The target is the LprI-like N-terminal domain-containing protein of bacteria, possibly a single domain of it, and the binder is a 119-residue nanobody.

Target sequence: MSSFRHVVIAGLMAAIVQPVLAADEGLSQTFATCMDQAGGVTPSMVECMNAETERQDVRLNKTYKDIMAGLSPERKKQLQEAQRLWLKYRKANCDFYYDPDGGTIARVSANDCFMSATAARAKELEAFKQQE

Starting nanobody: QVQLVESGGGLVQPGGSLRLSCAASGFIMNYYHHYWVRQAPGKGPEWLSHMSNTGSIIKYTDSVKGRFTISRDNAKNTLYLQMNSLKPDDTAVYYCVAKELSDVEDLYWGQGTQVTVSS

In silico complex, binder last:
Amino acid sequence: MSSFRHVVIAGLMAAIVQPVLAADEGLSQTFATCMDQAGGVTPSMVECMNAETERQDVRLNKTYKDIMAGLSPERKKQLQEAQRLWLKYRKANCDFYYDPDGGTIARVSANDCFMSATAARAKELEAFKQQE
Amino acid sequence: QVQLVESGGGLVQPGGSLRLSCAASGFIMNYYHHYWVRQAPGKGPEWLSHMSNTGSIIKYTDSVKGRFTISRDNAKNTLYLQMNSLKPDDTAVYYCVAKELSDVEDLYWGQGTQVTVSS
């Protein structure tokens, strides 16, 4: 007969370990609701992801424009180069997820890659803007 | 490698219709904005229509609004331009154009397809 520990979860576990949500890149509540309604149906999930990517792209482009307006010419060139390399990375990385032999899961993974990368970059640029 | 190949151009009489196709390869259409652009001899490019990456936003320039319709088929990775009520002034080379989301520099252009509207 198993006995249950009652109790006293004292200690380290509670203090350290609530994982910070690793993917708090600012995906919208609209996306979360859309995914709940999709119910694991691949075409519906992909539609949710593509719509959220559109929203995150707007977020990214606005922040990028705001930063650029405030930079010196030399700093503009640096950010432009970083952004150009990031675009190439996003495409190459997410194209890798789009395995032609991977079926419907590969489509979900590739779209999630593109959405998450876009949101994460938008968040990164927002943090950089906050330094001003 | 992103490629765009237009087809469906040709000679048509005024008042006629054509449907242009743009076969895309090397990318997923939902990651790009899509456009149709035309260039008549001796003129600059005219941006006719824009479709957002999801297709949820569609815009037309005034000269073609009501006559031209942009659409796509994601299963065939193909963009379309349905052109109705064609006029001699619609004579041009027609290009499809794609722009990756968040890209501030690069556009991908097809080779173009000739449309000639004459009696």

The site lies on the target's helices, where charged residues such as Glu54, Asp57 and Arg90 mix with hydrophobic ones such as Tyr64, Leu87 and Phe114. All three CDR loops reach it. Residues are numbered sequentially along each chain, not by an antibody scheme. Every structure and binding effect here is a prediction, and none is an experimental measurement.

What does Val104Leu do in CDR3, where the valine rests against the target's Tyr64?

Result: The mutant is predicted to bind more tightly and becomes the running best. Leucine keeps the Tyr64 contact and also reaches the target's Lys65, so its extra length probably covers more of this helix.

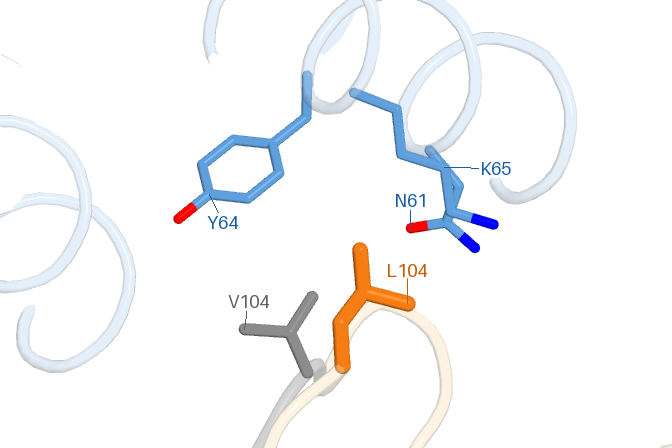
Val104Leu beside Asn61, Tyr64 and Lys65, with the old side chain gray, the new one orange and target residues blue. Only one of the repeated predictions is pictured each time, with dashes for its possible hydrogen bonds; only those that persist from model to model count as bonds in the text.

In CDR2, Asn53 lies against the target's Glu54. How does Asn53Ile fare?

Result: It underperforms badly in silico and is dropped. Isoleucine touches the target's Thr53 as well as Glu54, but a greasy, branched side chain may be a poor neighbor for a carboxylate.

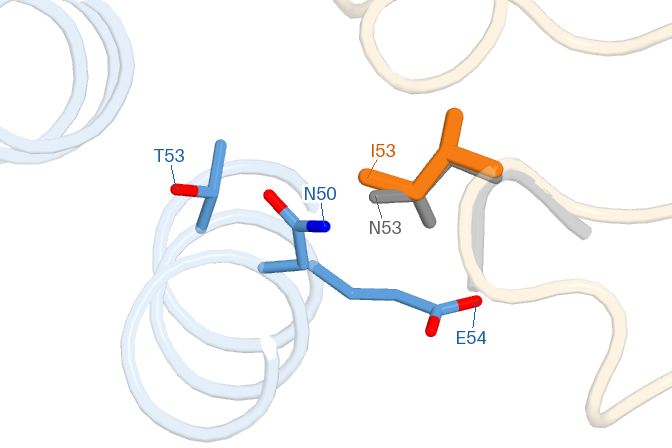
Asn53Ile with the target's Asn50, Thr53 and Glu54.

What about Asn53Glu, which puts a charge in that same spot next to Glu54?

Result: This mutant is predicted to bind more weakly, so asparagine stays. The binder's Asn30 gains a hydrogen bond to the target's Asn50, but the new glutamate sits close to Glu54, and the two negative charges likely repel.

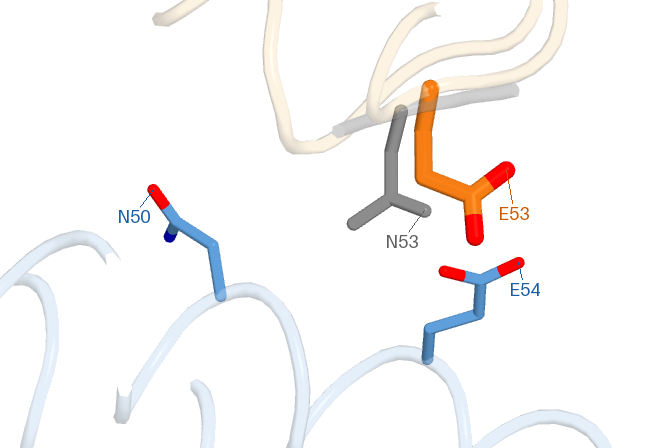
Asn53Glu with the target's Asn50 and Glu54.

Ser102 in CDR3 hydrogen-bonds to the target's Asp57 and Arg90, adds a backbone bond to Asp57, and nestles against Leu60 and Trp86. What happens with Ser102Pro?

Result: Predicted binding is sharply diminished, and the mutation is discarded. The model cannot place the nanobody with confidence. Proline has neither a hydroxyl nor a backbone NH, so it presumably cannot reproduce serine's hydrogen bonds.

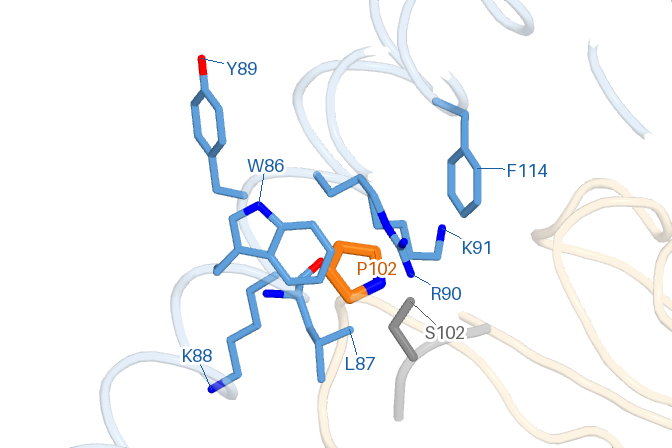
Ser102Pro laid onto the earlier design's pose, near the target's Trp86, Leu87, Arg90 and Phe114.

How does Ser102Thr do when paired with Asp103Glu, which replaces an aspartate touching the target's Leu87?

Result: The pair is far less likely to bind, by the model, and neither is kept. No reliable pose emerges. Threonine's added methyl may crowd a snug spot, but the longer glutamate could also be responsible.

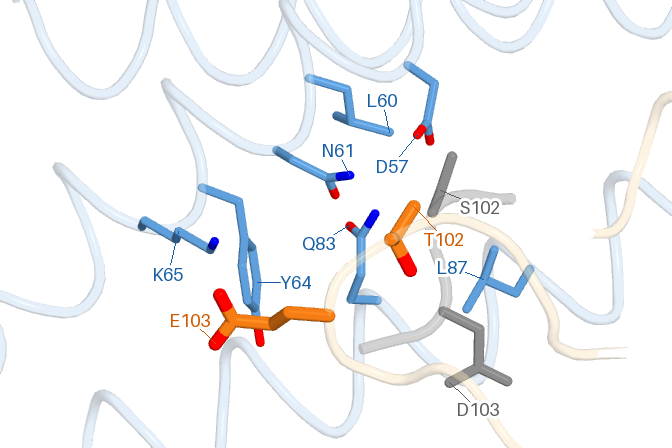
Ser102Thr and Asp103Glu near the target's Asp57, Leu60, Gln83 and Leu87.

Leu101 in CDR3 sits against the target's Asp57 and Phe114, while its backbone bonds to Arg90. What is the effect of Leu101Glu?

Result: It is predicted to be strongly deleterious, and leucine remains. The binding mode becomes uncertain. A plausible reason is that glutamate gives up hydrophobic packing on Phe114 while bringing negative charge toward Asp57.

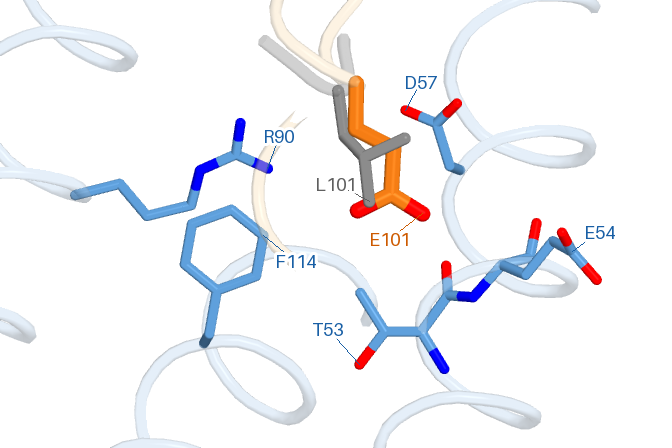
Leu101Glu laid onto the earlier design's pose, near the target's Asp57, Arg90 and Phe114.

The binder's Thr54 touches the target's Asn50 and Glu54, and hydrogen-bonds to the latter. What if Thr54Ala is combined with Leu101His, at the Phe114 contact?

Result: The double mutant is predicted to bind much more weakly and is set aside. Again the model finds no trustworthy arrangement. Alanine lacks the hydroxyl and histidine is more polar and differently shaped than leucine, so either could account for the loss.

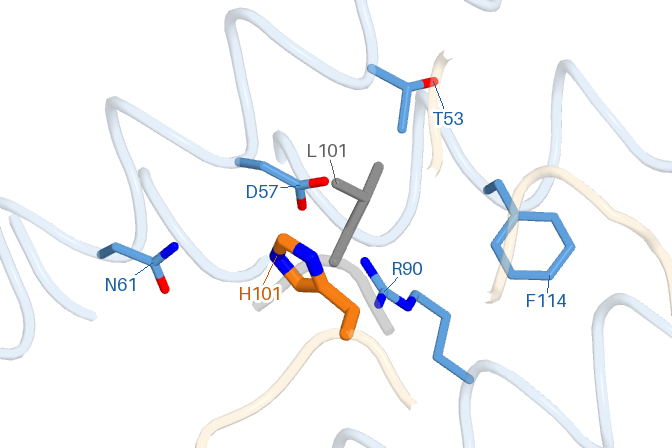
Leu101His with the target's Asp57, Arg90 and Phe114.

Over in CDR1, Asn30 leans on the target's Asn50. What does Asn30Glu bring?

Result: The change is predicted to be neutral, and the running best stands. Glutamate keeps that contact and forms a salt bridge with the target's Arg107. The cost of pulling both charges away from water may cancel the gain.

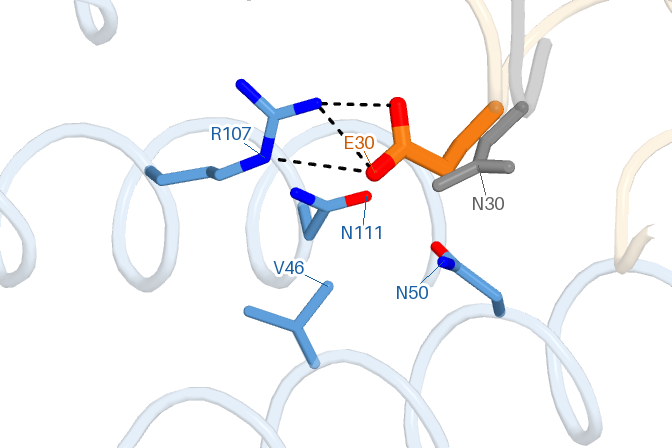
Asn30Glu with the target's Asn50, Arg107 and Asn111.

Tyr32, also in CDR1, only grazes the target's Lys91. Does Tyr32Trp make a difference?

Result: In silico it performs about the same, so it is not adopted. Tryptophan does settle against Lys91, while the binder's Leu104 and Glu105 pick up the target's Asn61 and Gln80, respectively. These added contacts evidently count for little.

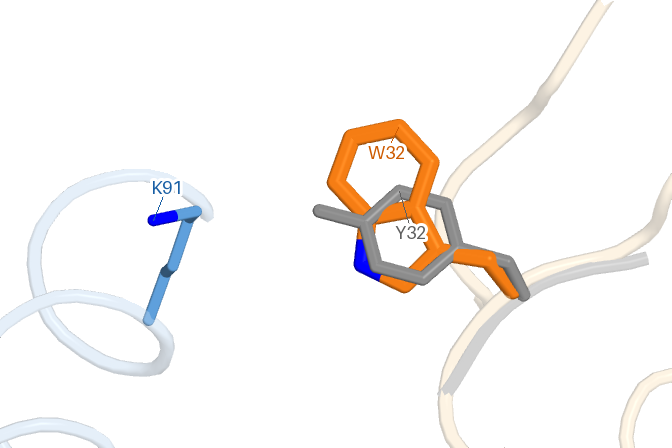
Tyr32Trp beside the target's Lys91.

Ile28 touches the target's Tyr98, and Tyr31 lies on Phe114 while hydrogen-bonding to the backbone of Ala110. How do the CDR1 mutations Ile28Asn and Tyr31Trp fare together?

Result: The pair is predicted to boost binding, and both join the running best. Asn28 trades Tyr98 for a hydrogen bond to the target's Asn111. Trp31 loses the Ala110 bond but spreads over Cys94, Ala110 and Phe114, and also bonds to Asn111. The larger ring may fill this patch better, though neither mutation is tested alone.

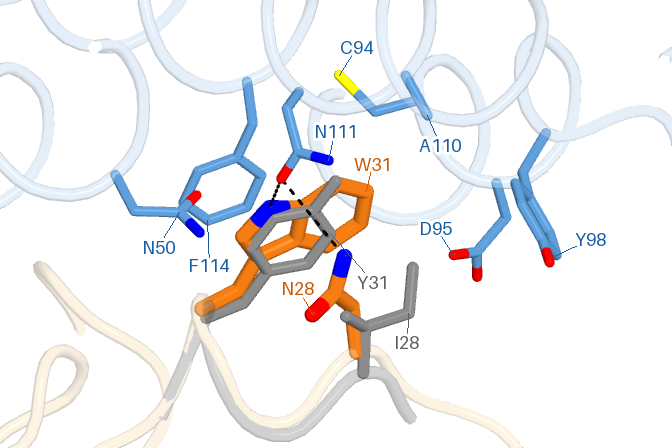
Tyr31Trp and Ile28Asn with the target's Cys94, Tyr98, Ala110, Asn111 and Phe114.

Asn53 now hydrogen-bonds to the backbone of the target's Asn50, besides touching Glu54. What does Asn53Ile do in this setting?

Result: It underperforms the running best in silico and is left out. Isoleucine still touches Glu54 but cannot make the hydrogen bond. The binder's Leu101 gains the target's Thr53, yet Ser56 loses its bond to Glu54 and Ser102 slips off Leu60, suggesting that the disturbance spreads.

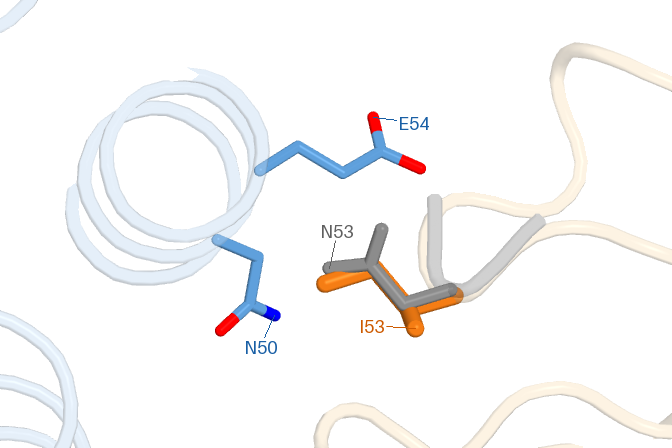
Asn53Ile with the target's Asn50 and Glu54.

What follows from Leu101Gly, which removes the side chain lying against the target's Asp57 and Phe114?

Result: By the model, binding becomes far less likely, so leucine is retained. No convincing complex is predicted. Glycine could in principle keep the backbone bond to Arg90, so lost packing and a floppier loop are the likelier causes.

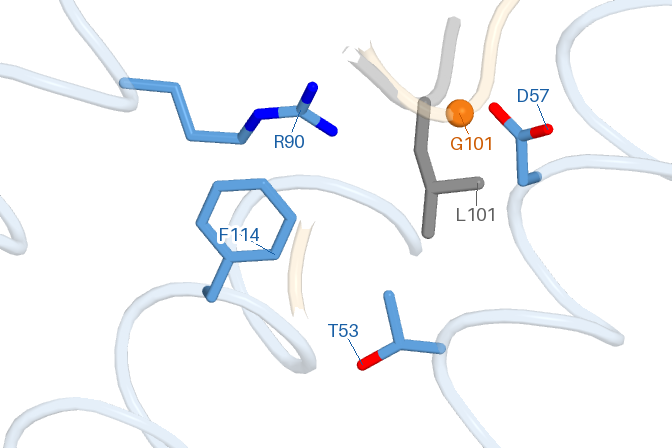
Leu101Gly with the target's Asp57, Arg90 and Phe114.

Glu105 in CDR3 forms a salt bridge with the target's Arg84. How does the shorter acid of Glu105Asp compare?

Result: Predicted binding is essentially unchanged, and glutamate stays. The salt bridge survives. The binder's Leu104 swaps the target's Lys65 for Gln83, and Asp103 leaves Leu87, so the loop seems able to accommodate either length.

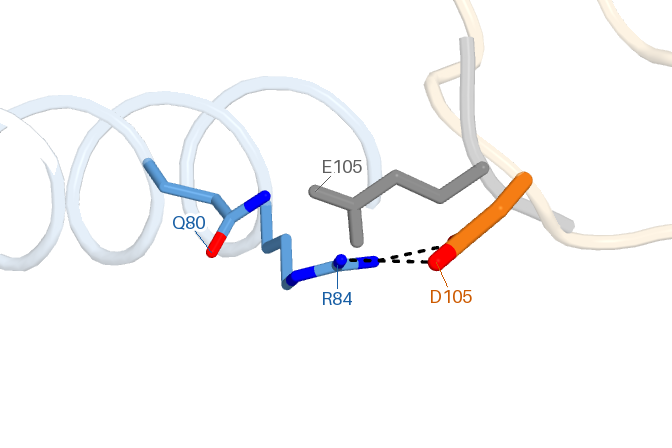
Glu105Asp with the target's Gln80 and Arg84.

What does Thr54Ser do in CDR2, where the threonine contacts the target's Asn50 and both touches and hydrogen-bonds to Glu54?

Result: It is predicted to be beneficial and is carried forward. Serine keeps the Asn50 contact and the hydrogen bond, and adds a backbone bond to Glu54. The binder's Asn30 also gains a bond to Asn50. Shedding the methyl while keeping the hydroxyl probably lets the loop sit closer.

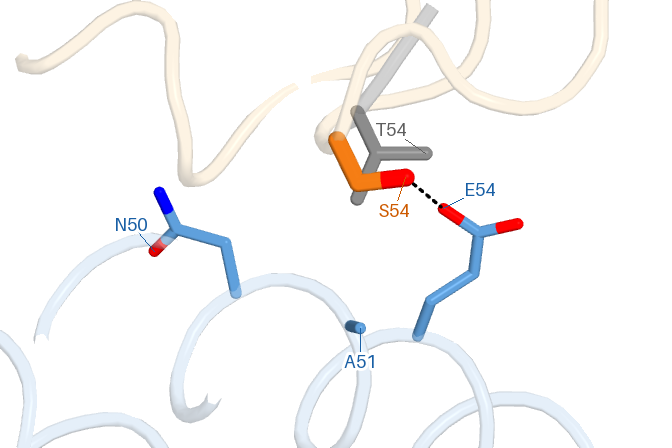
Thr54Ser with the target's Asn50, Ala51 and Glu54.

Glu100 in CDR3 pairs with the target's Arg90 in a salt bridge. What comes of Glu100Trp?

Result: The mutant is predicted to bind far more weakly and is rejected. Tryptophan touches the target's Leu87, Lys91 and Phe114, but this packing apparently cannot make up for leaving Arg90 without its countercharge.

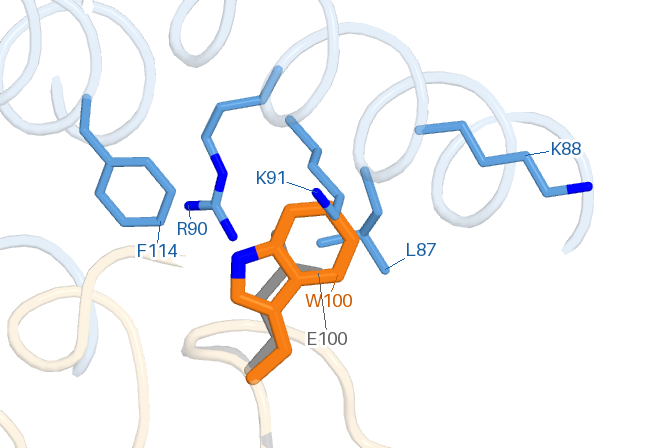
Glu100Trp with the target's Leu87, Arg90, Lys91 and Phe114.

With serine now beside it, Asn53 still bonds to the backbone of the target's Asn50. How does Asn53Ile behave here?

Result: It is predicted to diminish binding greatly, and asparagine is kept. Isoleucine lies against the target's Thr53 and Glu54, but the Asn50 bond is gone. So are the binder's bonds from Asn30 to Asn50 and Ser56 to Glu54, along with Ser102's contact with Leu60. A neutral, polar residue here seems to support the surrounding network.

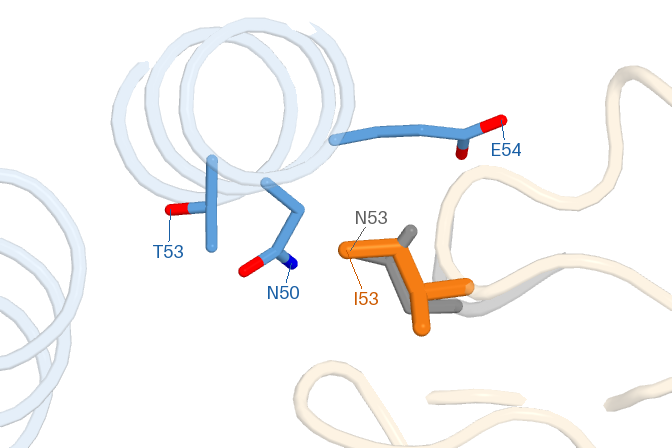
Asn53Ile with the target's Asn50, Thr53 and Glu54.

The best design overall carries Ile28Asn, Tyr31Trp, Thr54Ser and Val104Leu. It far outperforms the starting nanobody in silico, and its interface is modelled with confidence.

Final nanobody: QVQLVESGGGLVQPGGSLRLSCAASGFNMNWYHHYWVRQAPGKGPEWLSHMSNSGSIIKYTDSVKGRFTISRDNAKNTLYLQMNSLKPDDTAVYYCVAKELSDLEDLYWGQGTQVTVSS

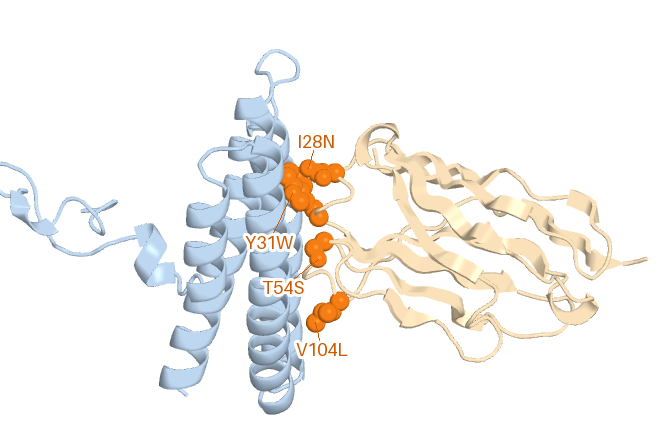
The final complex, with the target pale blue, the binder pale orange and the side chains that differ from the start as orange spheres.

So what does this target want? In CDR3, the predictions favor an acid at 100 for the target's Arg90, leucine at 101 against Phe114, and serine at 102 bonding to Asp57 and Arg90. Leucine at 104 suits Tyr64 and Lys65, and either acid at 105 pairs with Arg84. In CDR2, they favor small polar side chains: serines at 52, 54 and 56 around the target's Glu54, and asparagine at 53 for the Asn50 backbone. In CDR1, they favor tryptophan at 31 over Cys94, Ala110 and Phe114, tested only together with asparagine at 28.

The predictions argue against isoleucine or glutamate at 53, tryptophan at 100, glutamate or glycine at 101, and proline at 102. Extra contacts from positions 30 and 32 bring no clear gain, and added packing is a poor trade when it displaces a hydrogen-bond network or the Arg90 salt bridge.